# Side chains at the interface of a minibinder and a bacterial acetyltransferase

Let us begin with a methionine. It lay on a strand of our target, 2,3,4,5-tetrahydropyridine-2,6-dicarboxylate N-acetyltransferase from Bacillota, and the first and fourth helices of an 82-residue minibinder met over it. Every structure and outcome here came from comparing computer predictions, with nothing measured.

Our target: MIRNYKDNIPVIHESCFVAESADIIGRVSLEENCSIWFGAVIRGDCNFIHIGKGSNIQDNCTVHVGHKEAVKIGEYVTVGHNAIIHGCKIGSNTLIGMGAVILNNAEIGEGTIIGAGSLVTENKKIPSGVLCMGSPAKVIRELTEEEKRRIKESAKFYLEEMKGYK

Our starting binder: SEPVPMSLEDAEAIGDVVREEYGEEANEVVDRMVELFRENIDASVEELEELAEQLGFSEDQQEIADTILFYWRQWELTFNYV

Folding the sequences together gives this model.
Amino acid sequence: MIRNYKDNIPVIHESCFVAESADIIGRVSLEENCSIWFGAVIRGDCNFIHIGKGSNIQDNCTVHVGHKEAVKIGEYVTVGHNAIIHGCKIGSNTLIGMGAVILNNAEIGEGTIIGAGSLVTENKKIPSGVLCMGSPAKVIRELTEEEKRRIKESAKFYLEEMKGYK
Amino acid sequence: SEPVPMSLEDAEAIGDVVREEYGEEANEVVDRMVELFRENIDASVEELEELAEQLGFSEDQQEIADTILFYWRQWELTFNYV
Repeated sequence: MIRNYKDNIPVIHESCFVAESADIIGRVSLEENCSIWFGAVIRGDCNFIHIGKGSNIQDNCTVHVGHKEAVKIGEYVTVGHNAIIHGCKIGSNTLIGMGAVILNNAEIGEGTIIGAGSLVTENKKIPSGVLCMGSPAKVIRELTEEEKRRIKESAKFYLEEMKGYK
Repeated sequence: SEPVPMSLEDAEAIGDVVREEYGEEANEVVDRMVELFRENIDASVEELEELAEQLGFSEDQQEIADTILFYWRQWELTFNYV
């Protein structure tokens, strides 16, 4: 369901896929070719949410804001199943592993992998181009070229998959 | 995507993070767990957990070993399910 909150209307580019069971509420903007999957909740009630082109928000994800913390997700970002994106910034070409939790005012650099089930605590600044895992998450190492390709392939996979549902 | 097995280099990198987290008391545990991984490169993390129970770690050492095993499972989930 796509729903207004007060005077704020979601702005969704016509090329996006939004699953029937997804909820998009309030001050949310989706650029070209985003995909929002089944059971996802994107709620921009007390601040804004911006999702850059080609990004996918997978099944049962929660994207929510704080009063002082907007959400900014860059381009070609993959947000894996059941992740929680709360009041944070995620750089382009990044993969958020399934079940990860990213808390207020965290900043995730471009071209980074956050491991499945990781907890990125409030105010944490994760560099670009790294593998980061754990609860609380720690930088493990720099990504290999193959891993950088796999991030891009994940985003491309969802761009193709959404065509079957539109 | 096809499964991507964890490499010895990945196991070592995770070991280094655990050394930093726990300090010098982790060194023996990390060394033994990385050696166990090296000797059983084809084993699942579940199989490695069972083998690690035979290493005779103290209760405090087992906590460190369990932390290592948790990271190894995260690696498997990250690279084989997204």

That methionine was the target's M133. From the binder's helix 1, I14 rested on it, while V17 met target K138 and I140, and D10 formed a salt bridge with target R141. Helix 4 brought Y71, Q74 and W75 against M133, T78 to the target loop at G115 and A116, and F79 to a neighbouring patch. In the binder's tail, Y81 and V82 touched target M98 and L95, respectively.

Every replacement was made in the binder, on the current lead, meaning the best design so far.

## Y71I, W75I and F79L

Against the starting design, Y71I, W75I and F79L likely lost on binding, by a wide margin. These helix 4 rings had covered a largely nonpolar surface: Y71 lay on target M133, G134 and I140, W75 on M133, and F79 on I113, L131 and E147. The variant could not be placed reliably. Smaller aliphatic side chains perhaps covered too little, though we could not single one out. The start remained the lead.

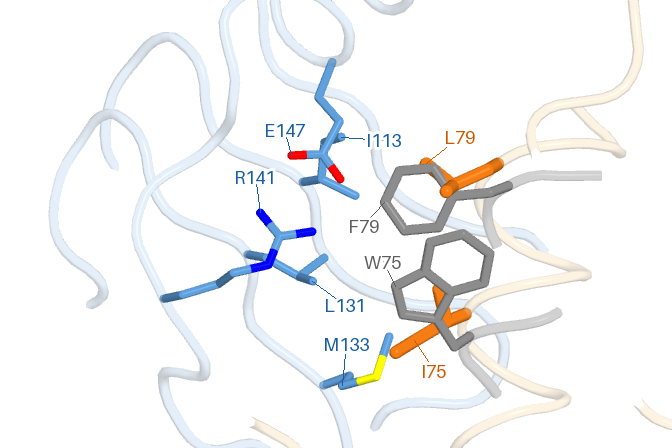
F79L and W75I near target I113, L131 and M133, with old side chains gray, new ones orange and target residues blue. Each close-up shows one of several predicted models, with close polar atoms joined by dashes; only those that persist from model to model count as bonds in the text.

## E2D, D10P and Q74L

E2D, D10P and Q74L gave a far worse predicted binder, with no dependable pose, and were dropped. E2, in the opening loop, had only grazed target R150. Proline could not keep D10's salt bridge, and it tends to disrupt helices. Q74 had hydrogen-bonded to target S118 and the backbone of A116 and G134, which a leucine side chain cannot do. Either loss may have mattered.

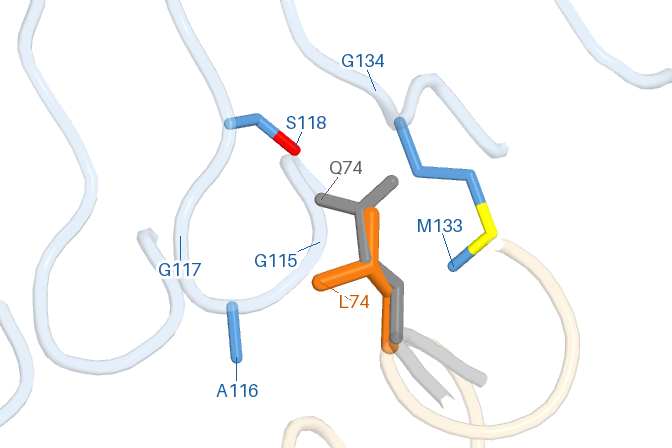
Q74L beside target A116, S118, M133 and G134.

## Q74H and F79L

Grafting Q74H and F79L onto the current lead greatly loosened its predicted grip, so neither stayed. There was no trustworthy complex to inspect. Histidine can form hydrogen bonds, but its rigid ring may not have matched glutamine's reach into the target loops, and leucine meanwhile removed an aromatic face from helix 4.

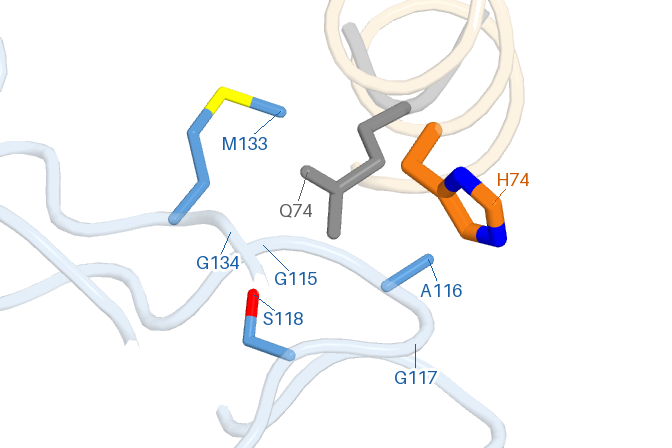
Q74H among target A116, S118, M133 and G134.

## I14V and F79I

Two hydrophobic replacements in the binder, I14V and F79I, sharply weakened predicted binding. Valine shortened the helix 1 side chain that had touched target M133, and isoleucine replaced the ring that had met I113 and L131. The pose became uncertain, hinting that size and shape mattered as well as nonpolar character. The lead stood.

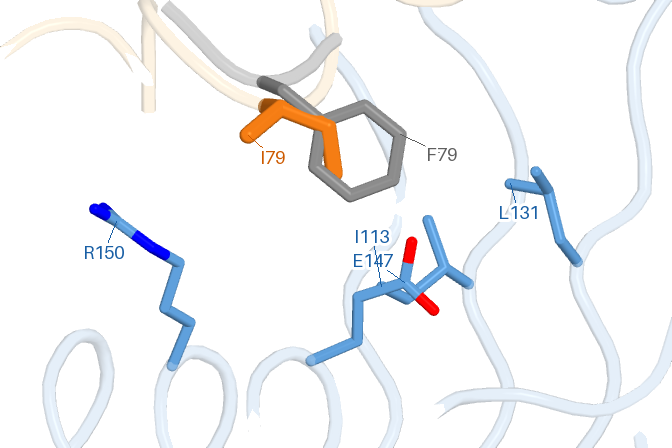
F79I with target I113, L131, E147 and R150.

## L77S and Y81R

Against the current lead, L77S and Y81R likely lost on binding and were set aside. Position 77 on helix 4 only skimmed the target with either side chain, and arginine in the tail still leaned on target M98, as tyrosine had. Farther off, binder I14 lost its contact with M133. The local contacts explained little.

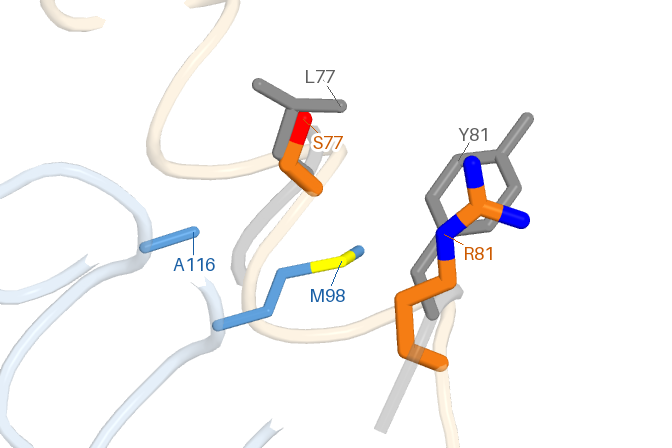
Y81R and L77S near target M98 and A116.

## V4L and L77D

V4L with L77D: a far better binder, by prediction. In the opening loop, valine had touched target R150, and the longer leucine reached E146 too. D77 merely brushed target M98 and A116. Elsewhere, binder S1 gained a hydrogen bond to target E153, and W75 gained contact with target L131. Broader packing may have helped, as may a polar residue at the interface rim. Both replacements entered the new lead.

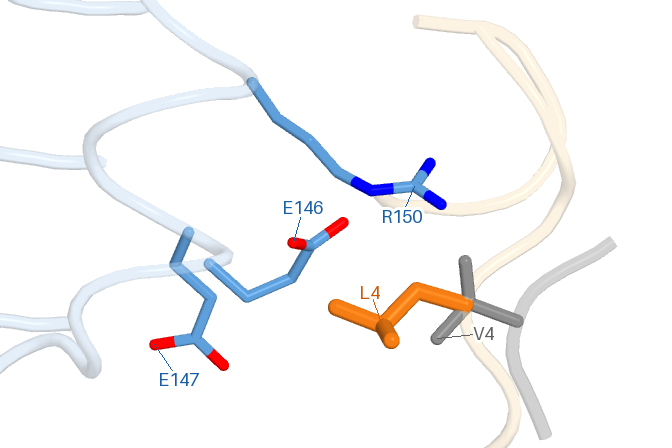
V4L beside target E146, E147 and R150.

## E2D and L4D

Adding E2D and L4D to the current lead loosened its modelled grip. Aspartate at position 4 gave up leucine's packing and put a negative charge near target E146, probably causing repulsion. The hydrogen bond from the binder's backbone at position 2 to target R150 disappeared, as did that from S1 to target E153. Neither replacement was kept.

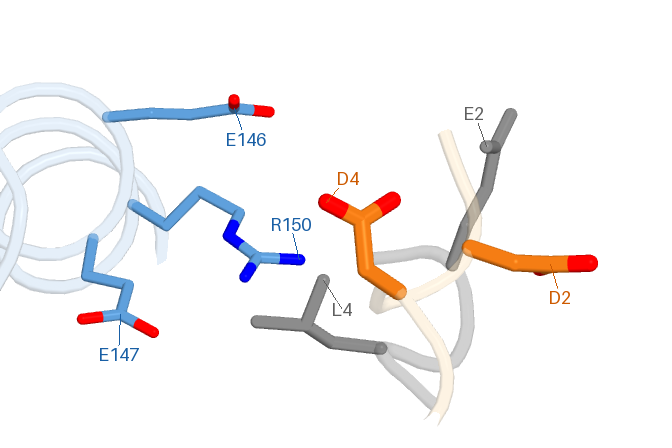
L4D and E2D near target E146, E147 and R150.

## S7P, F37Y and V82Q

Three scattered replacements, S7P, F37Y and V82Q, strengthened predicted binding and formed the next lead. Position 7 in a loop and position 37 on helix 2 had no lasting target contact, before or after. Now consider the tail: glutamine kept valine's contact with target L95, added G97, and hydrogen-bonded to the backbone of M98. That made it the likeliest contributor, though it was not tested alone. Binder D10 also settled against target R141, while the opening loop lost its hydrogen bonds to E153 and R150 and its contact with E146.

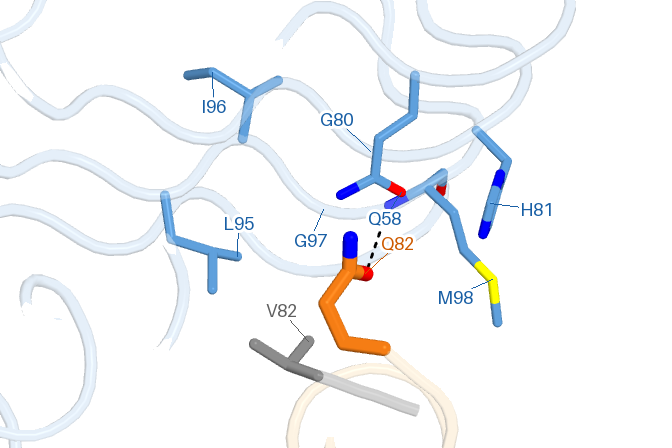
V82Q among target L95, G97 and M98.

## L4N and I14W

Against the current lead, L4N and I14W likely lost heavily on binding, and both were discarded. L4 had by now only grazed target R150, whereas I14 sat against target M133 and I140. Tryptophan may have been too bulky there, but without a reliable pose that remained an inference.

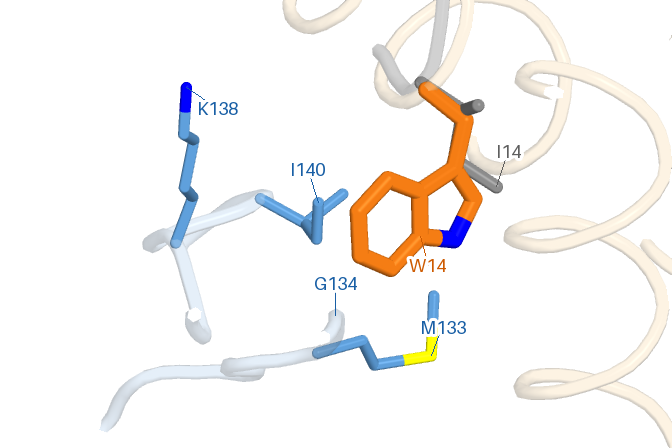
I14W, with the variant laid onto the earlier design's pose, near target M133, K138 and I140.

## F79L and Q82N

F79L and Q82N made a much worse binder in the prediction. Leucine held on to target L131 but lost I113. Asparagine, one methylene shorter than glutamine, lost target L95, G97 and the backbone hydrogen bond, and scarcely reached M98. Both side chains seemed too short for their places, and the lead was unchanged.

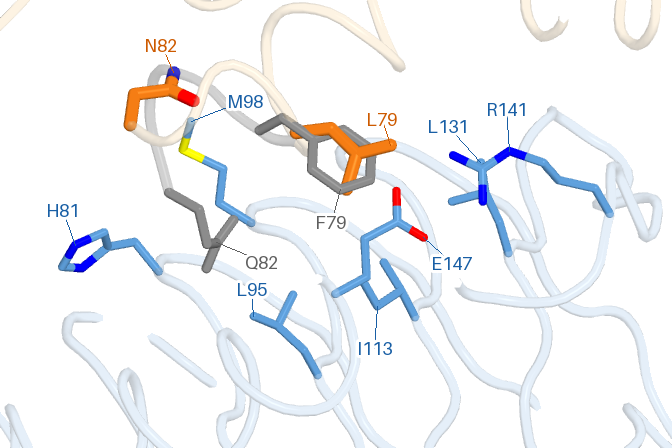
F79L and Q82N with target L95, M98, I113 and L131.

## L4V and W72Y

Grafting L4V and W72Y onto the current lead improved its computed grip, and both were carried forward. Returning to valine removed a glancing contact with target R150, and position 72 on helix 4 made no consistent target contact with either ring. The contacts did not explain this gain.

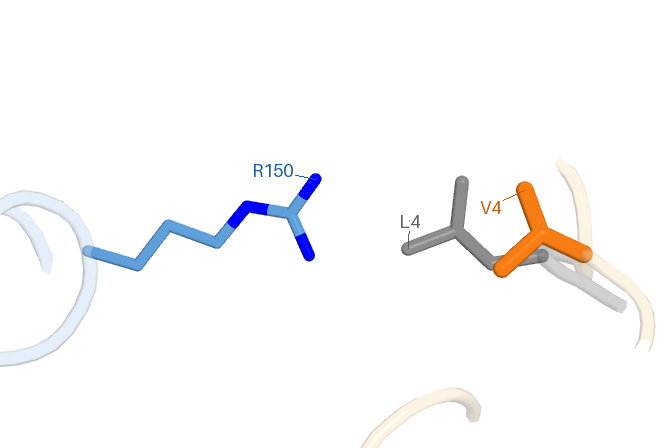
L4V shown with target R150.

## Y71T and Q82G

Two reductions in size, Y71T and Q82G, greatly weakened predicted binding and were not retained. Threonine on helix 4 still touched target M133 but no longer spanned G134 and I140. Glycine at the end of the tail gave up target L95 and G97 and the hydrogen bond to M98. The lost coverage at these separate patches plausibly accounted for the fall.

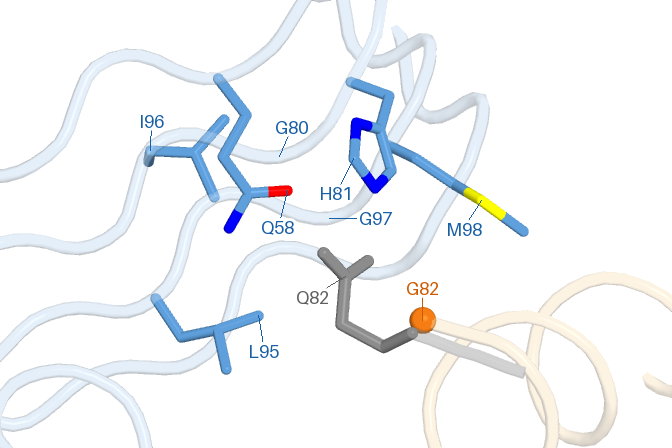
Q82G near target L95, G97 and M98.

## I14V and V17W

Against the current lead, I14V and V17W likely lost on binding by a long way. On helix 1, valine let go of target M133, while tryptophan reached it and kept K138 and I140. Binder E20 even gained a salt bridge to target K138, and Q74 a hydrogen bond to the backbone of G117. But notice binder Y71: it lost M133, G134 and I140, perhaps displaced by the large new ring. The added contacts apparently did not compensate, and the lead held.

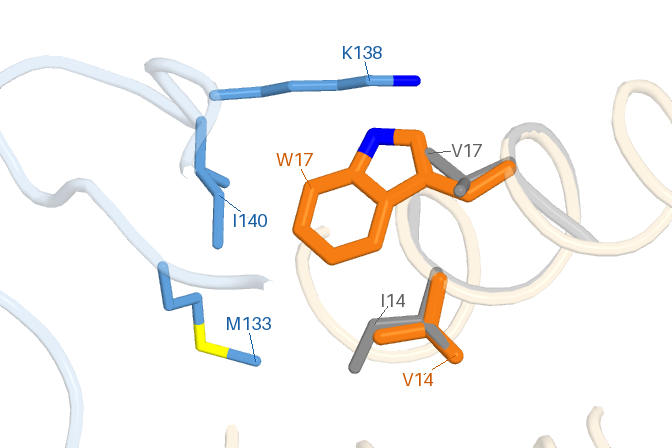
V17W and I14V, with the old binder laid onto the new pose, beside target M133, K138 and I140.

## D77L and Q82V

D77L and Q82V, both returns to starting residues: a worse predicted binder, so D77 and Q82 stayed. Position 77 remained on the fringe near target A116. Valine lost glutamine's hold on target L95, G97 and M98 and only brushed S154, although binder Y81 came to rest on M98. This fitted a useful role for the glutamine amide, without isolating it.

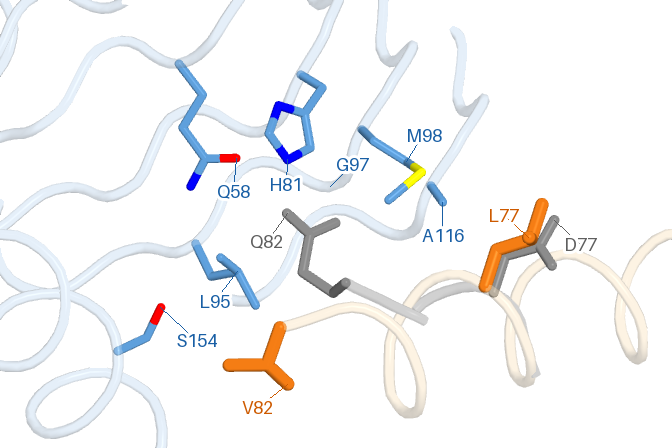
Q82V and D77L with target L95, M98, A116 and S154.

## D10L and F79Y

Putting D10L and F79Y into the current lead loosened its expected grip. Leucine lay against target L131 and R141, removing a like-charge approach to E147 but also the salt bridge. Tyrosine left target I113, L131 and E147 for R150, touching it and hydrogen-bonding to it through the binder's backbone. Its hydroxyl may have suited the nonpolar patch poorly. Binder Y71 also lost target G134, and Q82 lost G97 and its bond to M98. The pair was dropped.

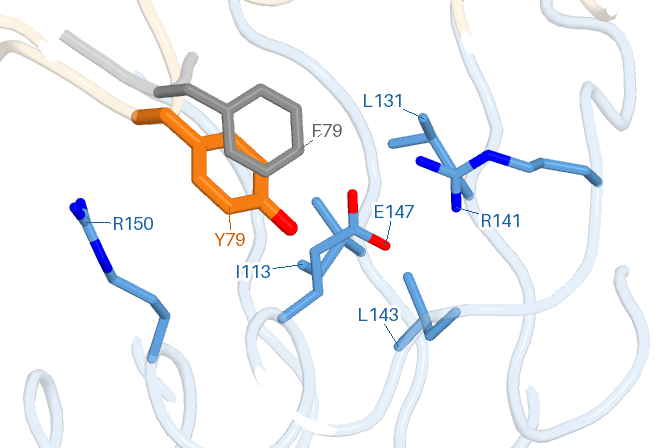
F79Y among target I113, L131, E147 and R150.

## Q74L and Y81S

Replacements in helix 4 and the tail, Q74L and Y81S, severely weakened predicted binding. Leucine still lay on target M133, but the hydrogen bonds to A116, S118 and G134 were gone. Serine sat against target M98, which tyrosine had only skimmed, while binder Q82 lost L95 and its bond to M98. The missing Q74 network seemed the likeliest cause, though the tail may have shared in it. Neither replacement was kept.

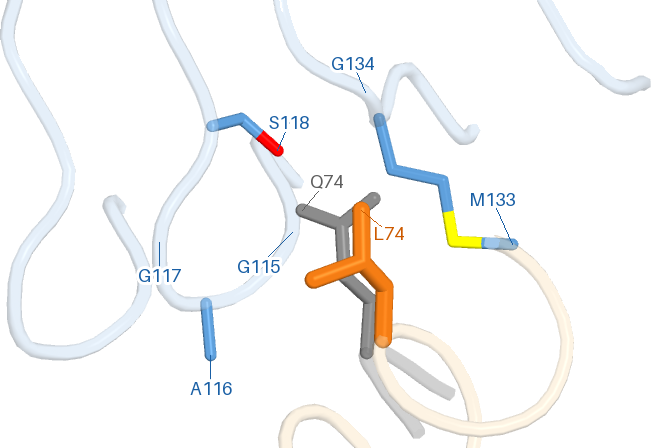
Q74L with target A116, S118, M133 and G134.

## S7P, F37Y, W72Y, L77D and V82Q together

That left the lead formed by L4V and W72Y as the best design overall. It differed from the start by S7P, F37Y, W72Y, L77D and V82Q, had a confidently modelled interface, and was predicted to bind far better.

Our final binder: SEPVPMPLEDAEAIGDVVREEYGEEANEVVDRMVELYRENIDASVEELEELAEQLGFSEDQQEIADTILFYYRQWEDTFNYQ

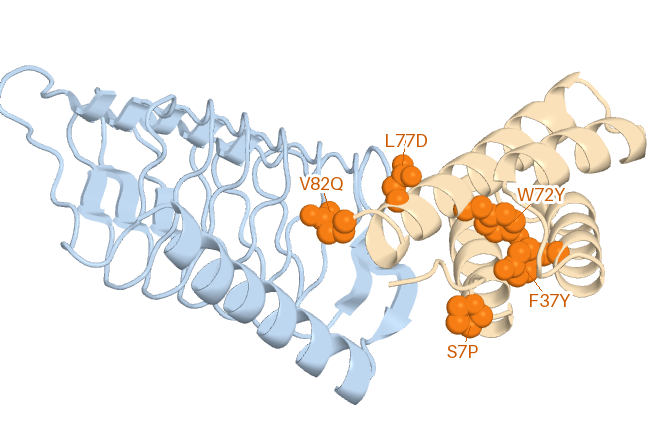
The whole final complex, with the target pale blue, the binder pale orange and side chains that differ from the start as orange spheres.

So what did this target want? Since replacements always came in groups, our answer for each position was an inference. The predictions favored a closely fitted nonpolar cover over the target's strands: binder I14, Y71 and W75 around M133, a modest V17 against K138 and I140, and phenylalanine at 79 on I113 and L131.

They also favored polar side chains able to reach the backbone of the target's loops: binder Q74 to A116 and G134, with a further bond to S118, T78 to A116, and Q82 to M98. Binder D10 paired with target R141 in every lead, and aspartate was welcome at rim position 77, while the opening loop's contacts appeared dispensable.

What the predictions disfavored were designs that shrank the interface rings, replaced Q74 or F79 even with close relatives, shortened Q82, brought tryptophan into position 14 or 17, or set an acidic side chain at position 4, beside the target's E146.